# Residue replacements in a nanobody directed at a bacterial DNA breaking-rejoining protein

The target was a bacterial DNA breaking-rejoining protein.

Target sequence: MTRLFLSLVAALLAANTVLADDIRTERVRFHKGASSATVEGRIRGYESVDYLLGAREGQLMNVSMATDNRSNYFNVIAPGKTNEAMFIGSISGNQFEGTLPASGDYKIRVYLMRNAARRDEAAKYRLEMIVN

Starting nanobody sequence, with residues numbered sequentially along each chain: QVQLQESGGGSVQAGGSLRLSCVASGSFIALLDVDWYRQAPGKQRELVAGIDNFGDIDYGDFVKGRFTISRDNAKNTVYLQMDSLKPEDTAVYYCAAEILTRSGILKDYWGHGTQVTVSS

In silico complex, binder last:
């Protein structure tokens, strides 16, 4: 069946398809006068969420995530980038600190690693974001 | 550049064993998720096994405990131990990996495949 063949290709394309087709996008809003925000969320399988966080070049960003699934991570994608992440949680863990290279909307992309996504696992997480 | 190379294929009688290797070479930062796929003539490509950089493992349903995936990060190598081979396991076996390049880009790479032939 075309779906089974596309399922193997879609496992490879699902990393791309999740980025293109099944990505929810949520704008992060700081409370007036605040430099941080916390969000709680849930994902399952190949779902991912892009948290859009406006920031300026030279600011220091901190992002951390607590999660109930050991395969749940986030990446940080700078404005104007599609295939290049400046931070990859599945390599470096669930805590990022970095000086920002550009002004604009940063994408904090929350996802499950491929094997967990393929098993249709779920994750509940708490994401804390700080920009100074 | 970055390359994946499979080895260890060949011909074996039913019930026999083979060990496949997938070696990543070239200039890169990290080898992340590595999967083995297989494709027989006239059939769709299917997952055999996957292993991530933390050691989480997934197997295709047909494996039923006969195959074992493992990795040696010091050698940038992933292995597929195939035991109790059946004629139905005859296929070209491909290694595929997600690799972080030195330019900071995550890319999928595929090997050229290695033939496994199991005769009854």
């Amino acid at each position: 069946m075309t779906r089974l063949f596309l399922s193997l290709v879609a496992a490879l394309l699902a990393a791309n398809t999740v980025l293109a087709d099944d990505i929810r996008t949520e704008r992060v809003r700081f409370h007036k006068g605040a430099s941080s925000a916390t969000v709680e969320g849930r994902i399952r399988g190949y779902e991912s969420v892009d948290y859009l966080l406006g920031a300026r070049e030279g600011q220091l960003m901190n992002v951390s995530m607590a999660t109930d699934n050991r395969s749940n991570y986030f990446n940080v994608i700078a404005p104007g980038k599609t295939n290049e992440a400046m931070f990859i949680g599945s390599i470096s863990g669930n805590q990022f600190e970095g000086t920002l290279p550009a002004s604009g909307d940063y994408k904090i992309r929350v996802y499950l690693m491929r094997n967990a996504a393929r098993r249709d696992e779920a994750a509940k997480y708490r994401l804390e974001m700080i920009v100074n | 550049q970055v390359q994946l190379q499979e080895s260890g294929g060949g011909s074996v009688q039913a019930g026999g064993s083979l060990r496949l290797s997938c070696v990543a070479s070239g200039s890169f930062i990290a080898l992340l998720d590595v999967d083995w796929y297989r494709q027989a003539p006239g059939k769709q490509r299917e997952l055999v096994a996957g292993i991530d950089n933390f050691g989480d493992i997934d197997y295709g349903d047909f494996v039923k405990g006969r195959f074992t995936i493992s990795r040696d990060n010091a050698k940038n190598t992933v292995y597929l131990q195939m035991d109790s081979l059946k004629p139905e396991d005859t296929a070209v076996y491909y290694c595929a990996a997600e690799i972080l390049t030195r330019s900071g880009i995550l890319k999928d790479y595929w090997g050229h495949g290695t033939q496994v032939t199991v005769s009854s």

All structures were computed rather than measured, so every effect on binding is a prediction.

## Trial 1. L32F/G104Q

Introduced into the binder, L32F/G104Q gave a lower predicted affinity, and the starting design remained the incumbent. In CDR1, L32 had rested against target I91, while G104 in CDR3 had grazed target E84 and A85. The variant could not be placed reliably on the target. Both replacements added bulk, so crowding was plausible at either site.

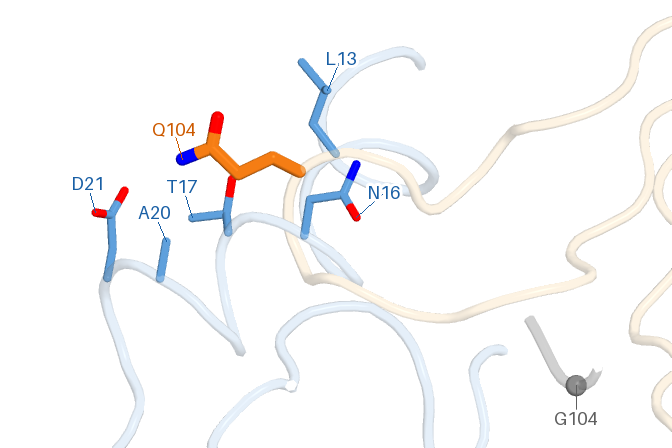
G104Q, with the variant laid onto the earlier pose, showing the old side chain in gray, the new one in orange and target residues L13, N16, T17, A20 and D21 in blue. Each close-up shows one of several predicted models, with close polar atoms joined by dashes; a bond that most other predictions lack is treated as absent in the text.

## Trial 2. G50L/G104L

G50L/G104L likely made a poorer binder than the incumbent. The backbone of G50, in CDR2, had formed a hydrogen bond to target N115, and the variant had no dependable pose. Glycine fits tight spaces and adopts backbone angles unfavorable to leucine, so either loop may have needed its small size or flexibility.

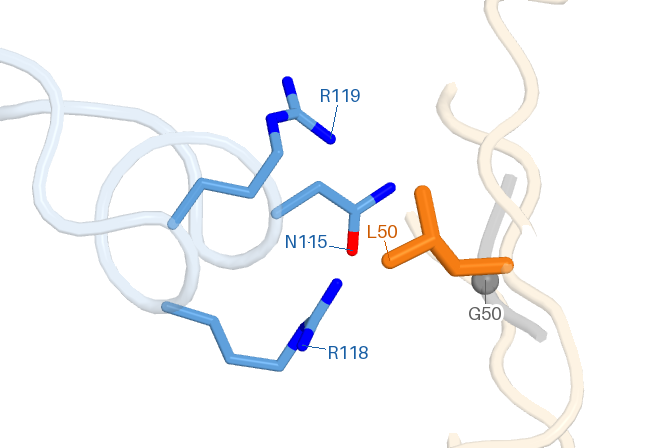
Binder G50L with target N115, R118 and R119.

## Trial 3. A30T/I105E

For the A30T/I105E variant, predicted affinity improved, and it became the incumbent. In CDR1, A30 had brushed target I91, whereas T30 held no consistent contact. In CDR3, I105 had packed against target E84, whereas E105 only skimmed N83 and E84. Neighboring binder L106, however, gained a hydrogen bond between its backbone and that of target N83. The benefit may therefore have come from a better-seated loop, although neither replacement was tested alone.

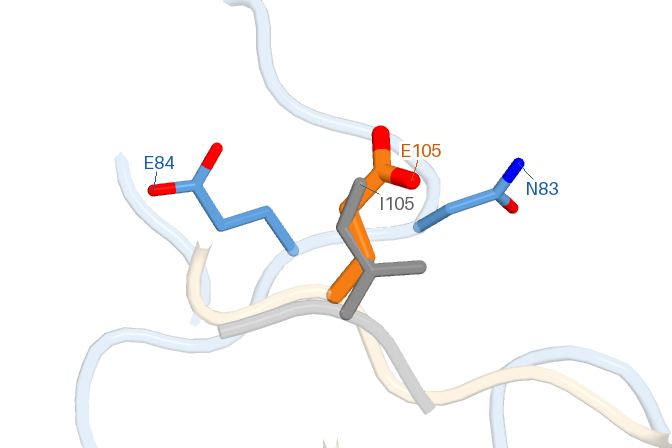
Binder I105E with target N83 and E84.

## Trial 4. I57L/D58Y

As a result of I57L/D58Y, much predicted affinity was lost, and the incumbent stood. Within CDR2, I57 had made only glancing contact with target N115 and R119, but D58 had packed against both and formed salt bridges with target R118 and R119. No reliable pose emerged for the variant. Removing a carboxylate from between two arginines was the likelier cause, though I57L may have contributed.

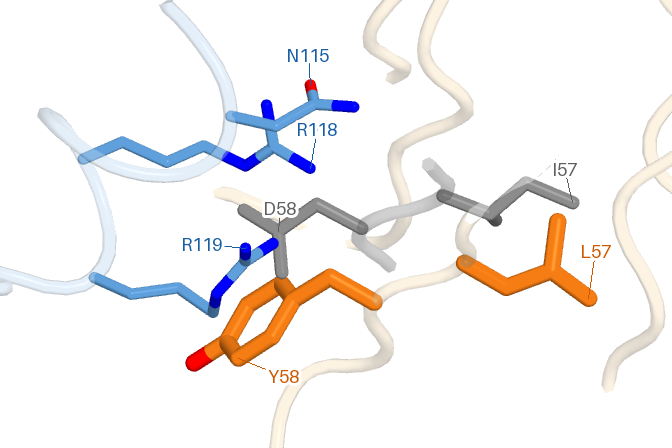
Binder I57L/D58Y with target N115, R118 and R119.

## Trial 5. L106Y/D108Q

The L106Y/D108Q variant's computed affinity appeared far lower than the incumbent's. In CDR3, Y106 preserved the leucine's backbone hydrogen bond with target N83 and its packing against I88. Q108, lacking the aspartate's charge, lost the salt bridge to target R114 and scarcely reached that residue. The binder shifted, and its E98 came to lie against R114. The lost charge pair, the larger ring or both could have been responsible.

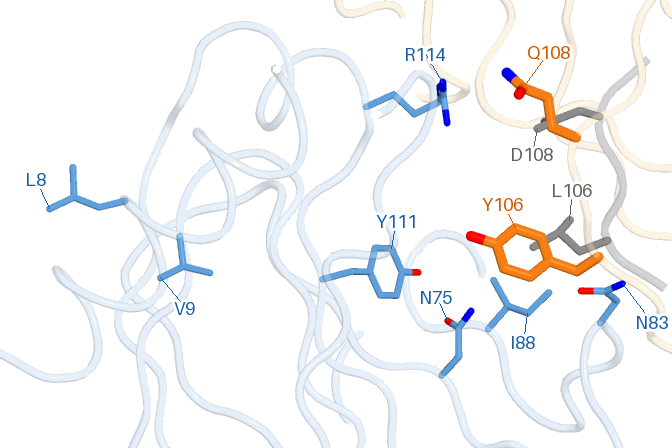
Binder L106Y/D108Q with target residues including N75, N83, I88 and R114.

## Trial 6. N53D/L100W

The sequence containing N53D/L100W was predicted to bind far more loosely and was set aside. N53 in CDR2 had hydrogen-bonded to the backbone of target S90, and L100 in CDR3 had leaned on target I88. The variant's placement was uncertain. Aspartate lacks asparagine's hydrogen-bond donor and tryptophan needs more room than leucine, so either replacement might have disrupted the fit.

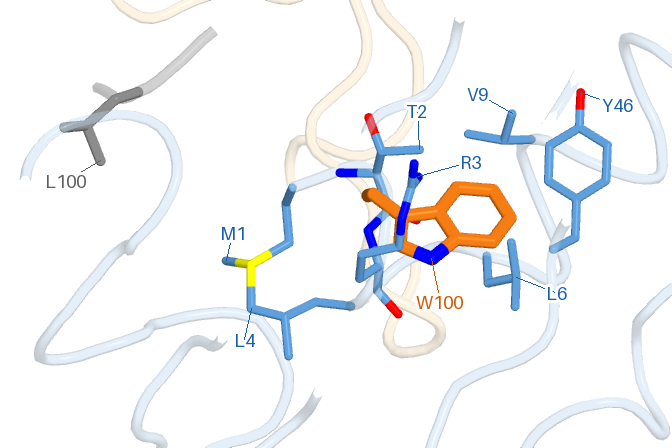
Binder L100W, with the variant laid onto the earlier pose, and target residues including M1, R3, L6 and Y46.

## Trial 7. L100V

Introduced alone, L100V gave an improved predicted affinity and joined A30T/I105E in the incumbent. The CDR3 leucine had contacted target I88, whereas valine packed against both I88 and I91. A shorter, branched side chain apparently fitted this hydrophobic pair more closely, consistent with the poor showing of the variant carrying tryptophan here.

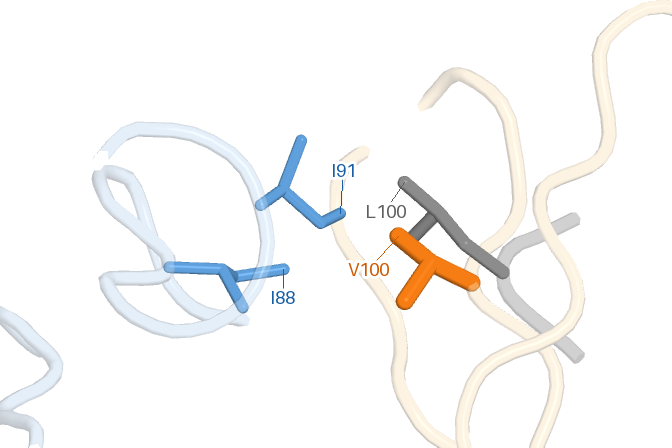
Binder L100V with target I88 and I91.

## Trial 8. G50Q/E98R

G50Q/E98R made what was expected to be a far poorer binder than the incumbent. Binder G50 had supplied the backbone hydrogen bond to target N115, and E98 in CDR3 had formed a salt bridge with target R3. The variant yielded no trustworthy pose. Glutamine may have crowded the glycine site, while the charge reversal may have been unfavorable near the target's arginines.

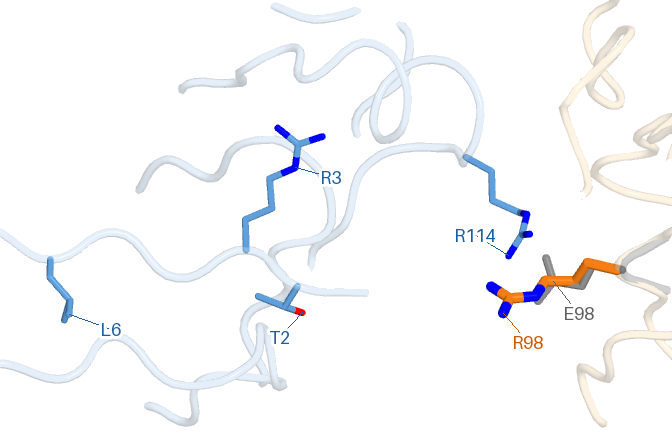
Binder E98R with target T2, R3, L6 and R114.

## Trial 9. T30K

For the T30K variant, predicted affinity declined sharply, so threonine was retained. In the incumbent, this CDR1 residue now lay against target I91, as did the lysine that replaced it. Binder V100 lost its contact with I91, although D33 gained a hydrogen bond to the backbone of target R114 and E105 gained packing against target E84. Lysine may have disturbed the hydrophobic patch or added unwelcome positive charge, but the contacts did not explain so large a decline.

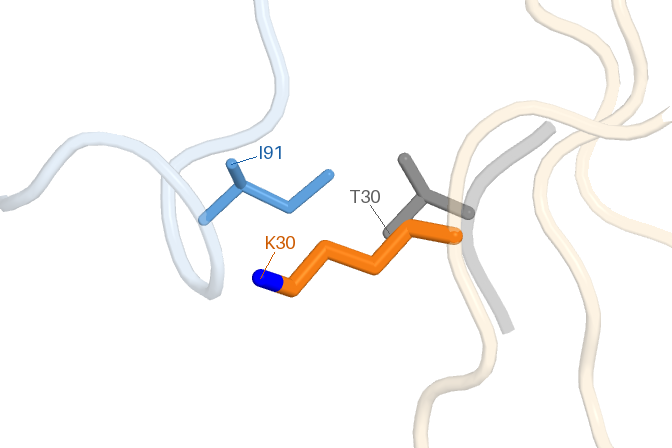
Binder T30K with target I91.

## Trial 10. L32M/G50R

As a result of L32M/G50R, computed affinity fell steeply, leaving the incumbent in place. L32 in CDR1 had packed against target I91, and G50 in CDR2 had bonded through its backbone to target N115. Like both earlier variants lacking G50, this one could not be positioned with confidence. Arginine probably brought bulk and like charge toward target R118 and R119, although G50 was never replaced alone.

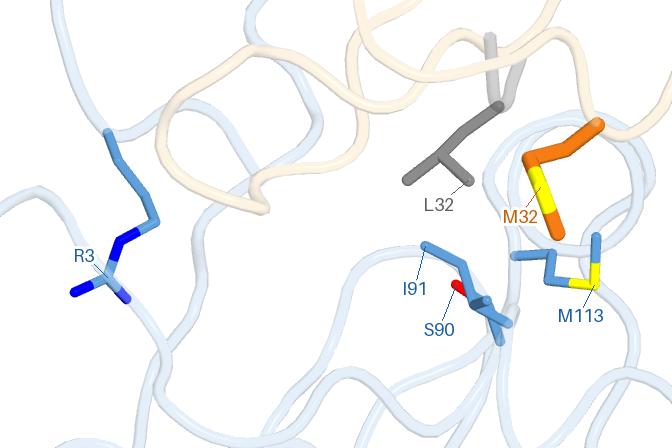
Binder L32M with target R3, S90, I91 and M113.

## Trial 11. F54D/E105I

The F54D/E105I variant's predicted affinity seemed about the same as that of the incumbent, which was kept. In CDR2, F54 had packed against target Y73, S90 and M113, whereas D54 made a hydrogen bond to Y73. The restored I105 in CDR3 contacted target E84 instead of N83, and binder V100 lost touch with target I91. The polar bond may have compensated for the aromatic packing, or the two replacements may have offset each other.

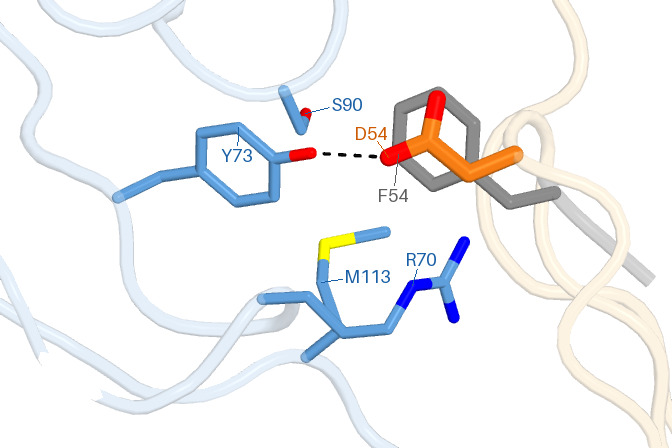
Binder F54D with target R70, Y73, S90 and M113.

## Trial 12. D58R

The sequence containing D58R bound far more loosely in the model and was not retained. The CDR2 aspartate had paired with target R118 and R119. Arginine found a salt bridge with target E121 but placed its positive charge beside R119. The binder moved, losing its salt bridges from D35 to target R114 and from D56 to target R119, along with the backbone bond from L106 to target N83. New packing by binder D33 and D108 evidently did not compensate. This single replacement supported the inference from trial 4 that position 58 needed an acid.

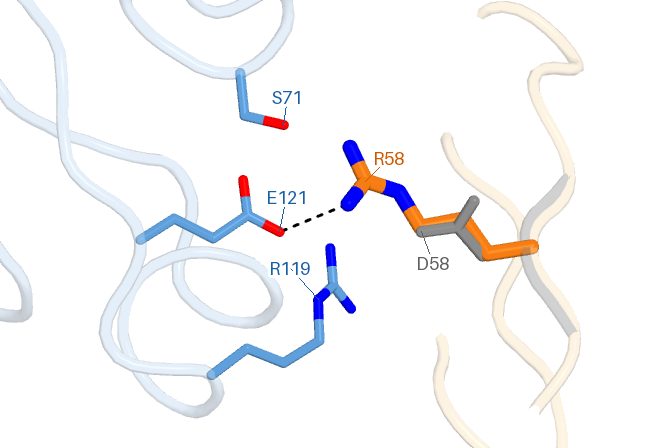
Binder D58R, with the old binder laid onto the new pose, and target S71, R119 and E121.

## Trial 13. D56S/L106T

Introduced into the binder, D56S/L106T left predicted affinity roughly conserved, and the incumbent stayed. In CDR2, D56 had made a backbone hydrogen bond to target N115 and a salt bridge with R119, whereas S56 bonded to target R70. In CDR3, L106 had engaged target T2, N83 and I88, whereas T106 merely grazed N75. The pose changed, and binder L32, D52 and F54 each lost some packing. Binder D33 gained contact with target M113 and hydrogen bonds to the backbones of R114 and N115, which perhaps balanced the losses.

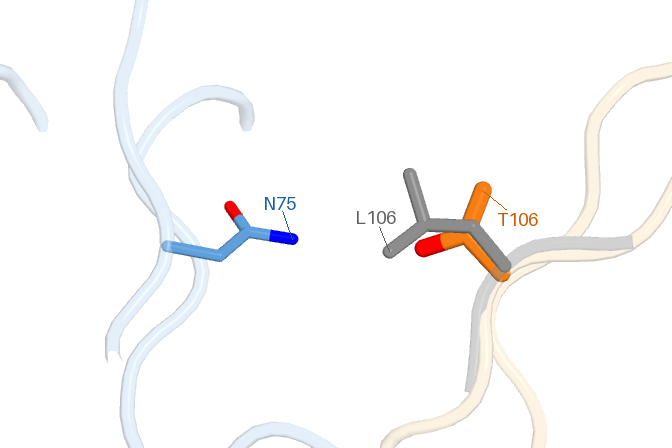
Binder L106T, with the old binder laid onto the new pose, and target N75.

## Trial 14. D108N

D108N made a binder likely on par with the incumbent and was not carried forward. In the incumbent's model, this CDR3 aspartate lay against target F5 rather than pairing with R114 as it had earlier. Asparagine formed a hydrogen bond to target R114. The charge thus appeared dispensable, suggesting that its removal alone did not explain trial 5.

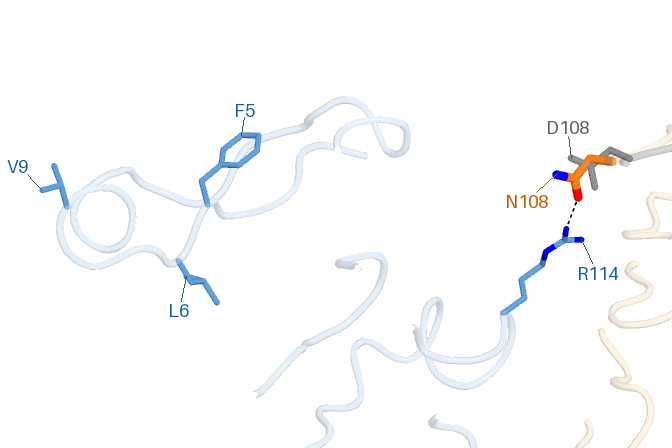
Binder D108N with target F5, L6, V9 and R114.

## Trial 15. F54Q/S103N

For the F54Q/S103N variant, predicted affinity improved, making it the new incumbent. In CDR2, Q54 gave up the phenylalanine's packing against target S90 and M113, kept that against Y73, and added hydrogen bonds to Y73 and the S90 backbone. In CDR3, N103 touched target E84 and A85 only lightly, as serine had. Binder D33 gained a hydrogen bond to the backbone of target R114, while V100 lost contact with target I91. Glutamine's reach and amide group offered a plausible explanation, but its effect was not separated from that of S103N.

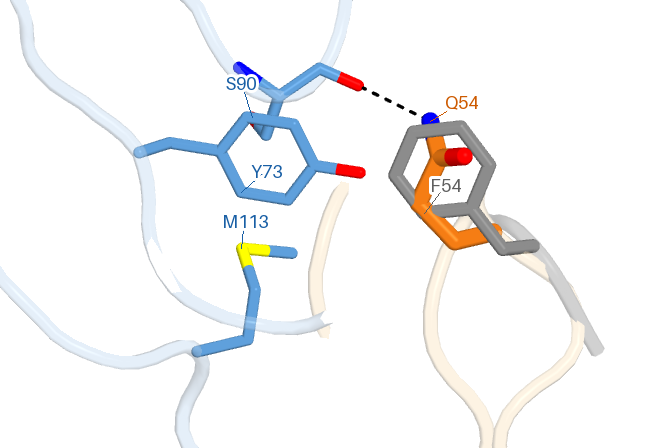
Binder F54Q with target Y73, S90 and M113.

## The final design and what the target favored

The best design carried A30T/F54Q/L100V/S103N/I105E. Its interface was modelled with confidence, and it was predicted to bind far better than the starting nanobody.

Final sequence: QVQLQESGGGSVQAGGSLRLSCVASGSFITLLDVDWYRQAPGKQRELVAGIDNQGDIDYGDFVKGRFTISRDNAKNTVYLQMDSLKPEDTAVYYCAAEIVTRNGELKDYWGHGTQVTVSS

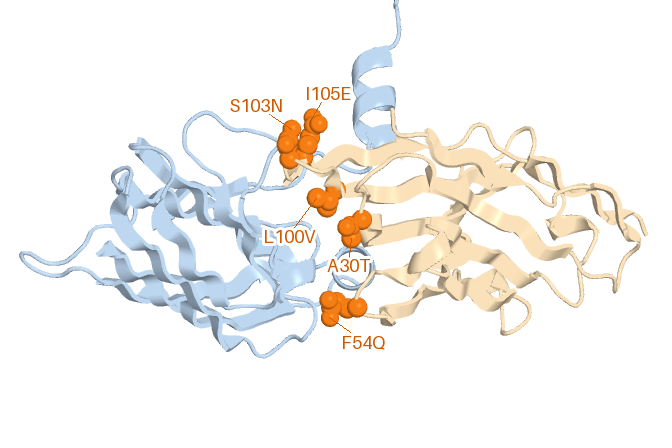
The whole final complex, with the target pale blue, the binder pale orange and side chains differing from the start as orange spheres.

The predictions favored an acidic binder surface facing the target's arginines. Binder D35 paired with target R114 and R118, and D58 with R118 and R119. The evidence for an acid was strongest at position 58, whereas D56 and D108 gave way to neutral polar residues in variants of similar predicted affinity.

Against target I88 and I91, the models favored modest aliphatic side chains, namely binder L32, L106 and V100, with valine preferred to leucine at position 100. Hydrogen bonds completed the interface, linking the amides of binder N53 and Q54 to the target S90 backbone, Q54 to target Y73, and D33 to the target R114 backbone. The backbones of binder G50, G104 and L106 bonded to target N115, A85 and N83, respectively.

The predictions most directly disfavored lysine at binder position 30 and arginine at 58. On the weaker evidence of paired replacements, they also argued against enlarging G50 or G104, reversing the charge of E98, and placing aromatic rings at positions 32, 58, 100 or 106.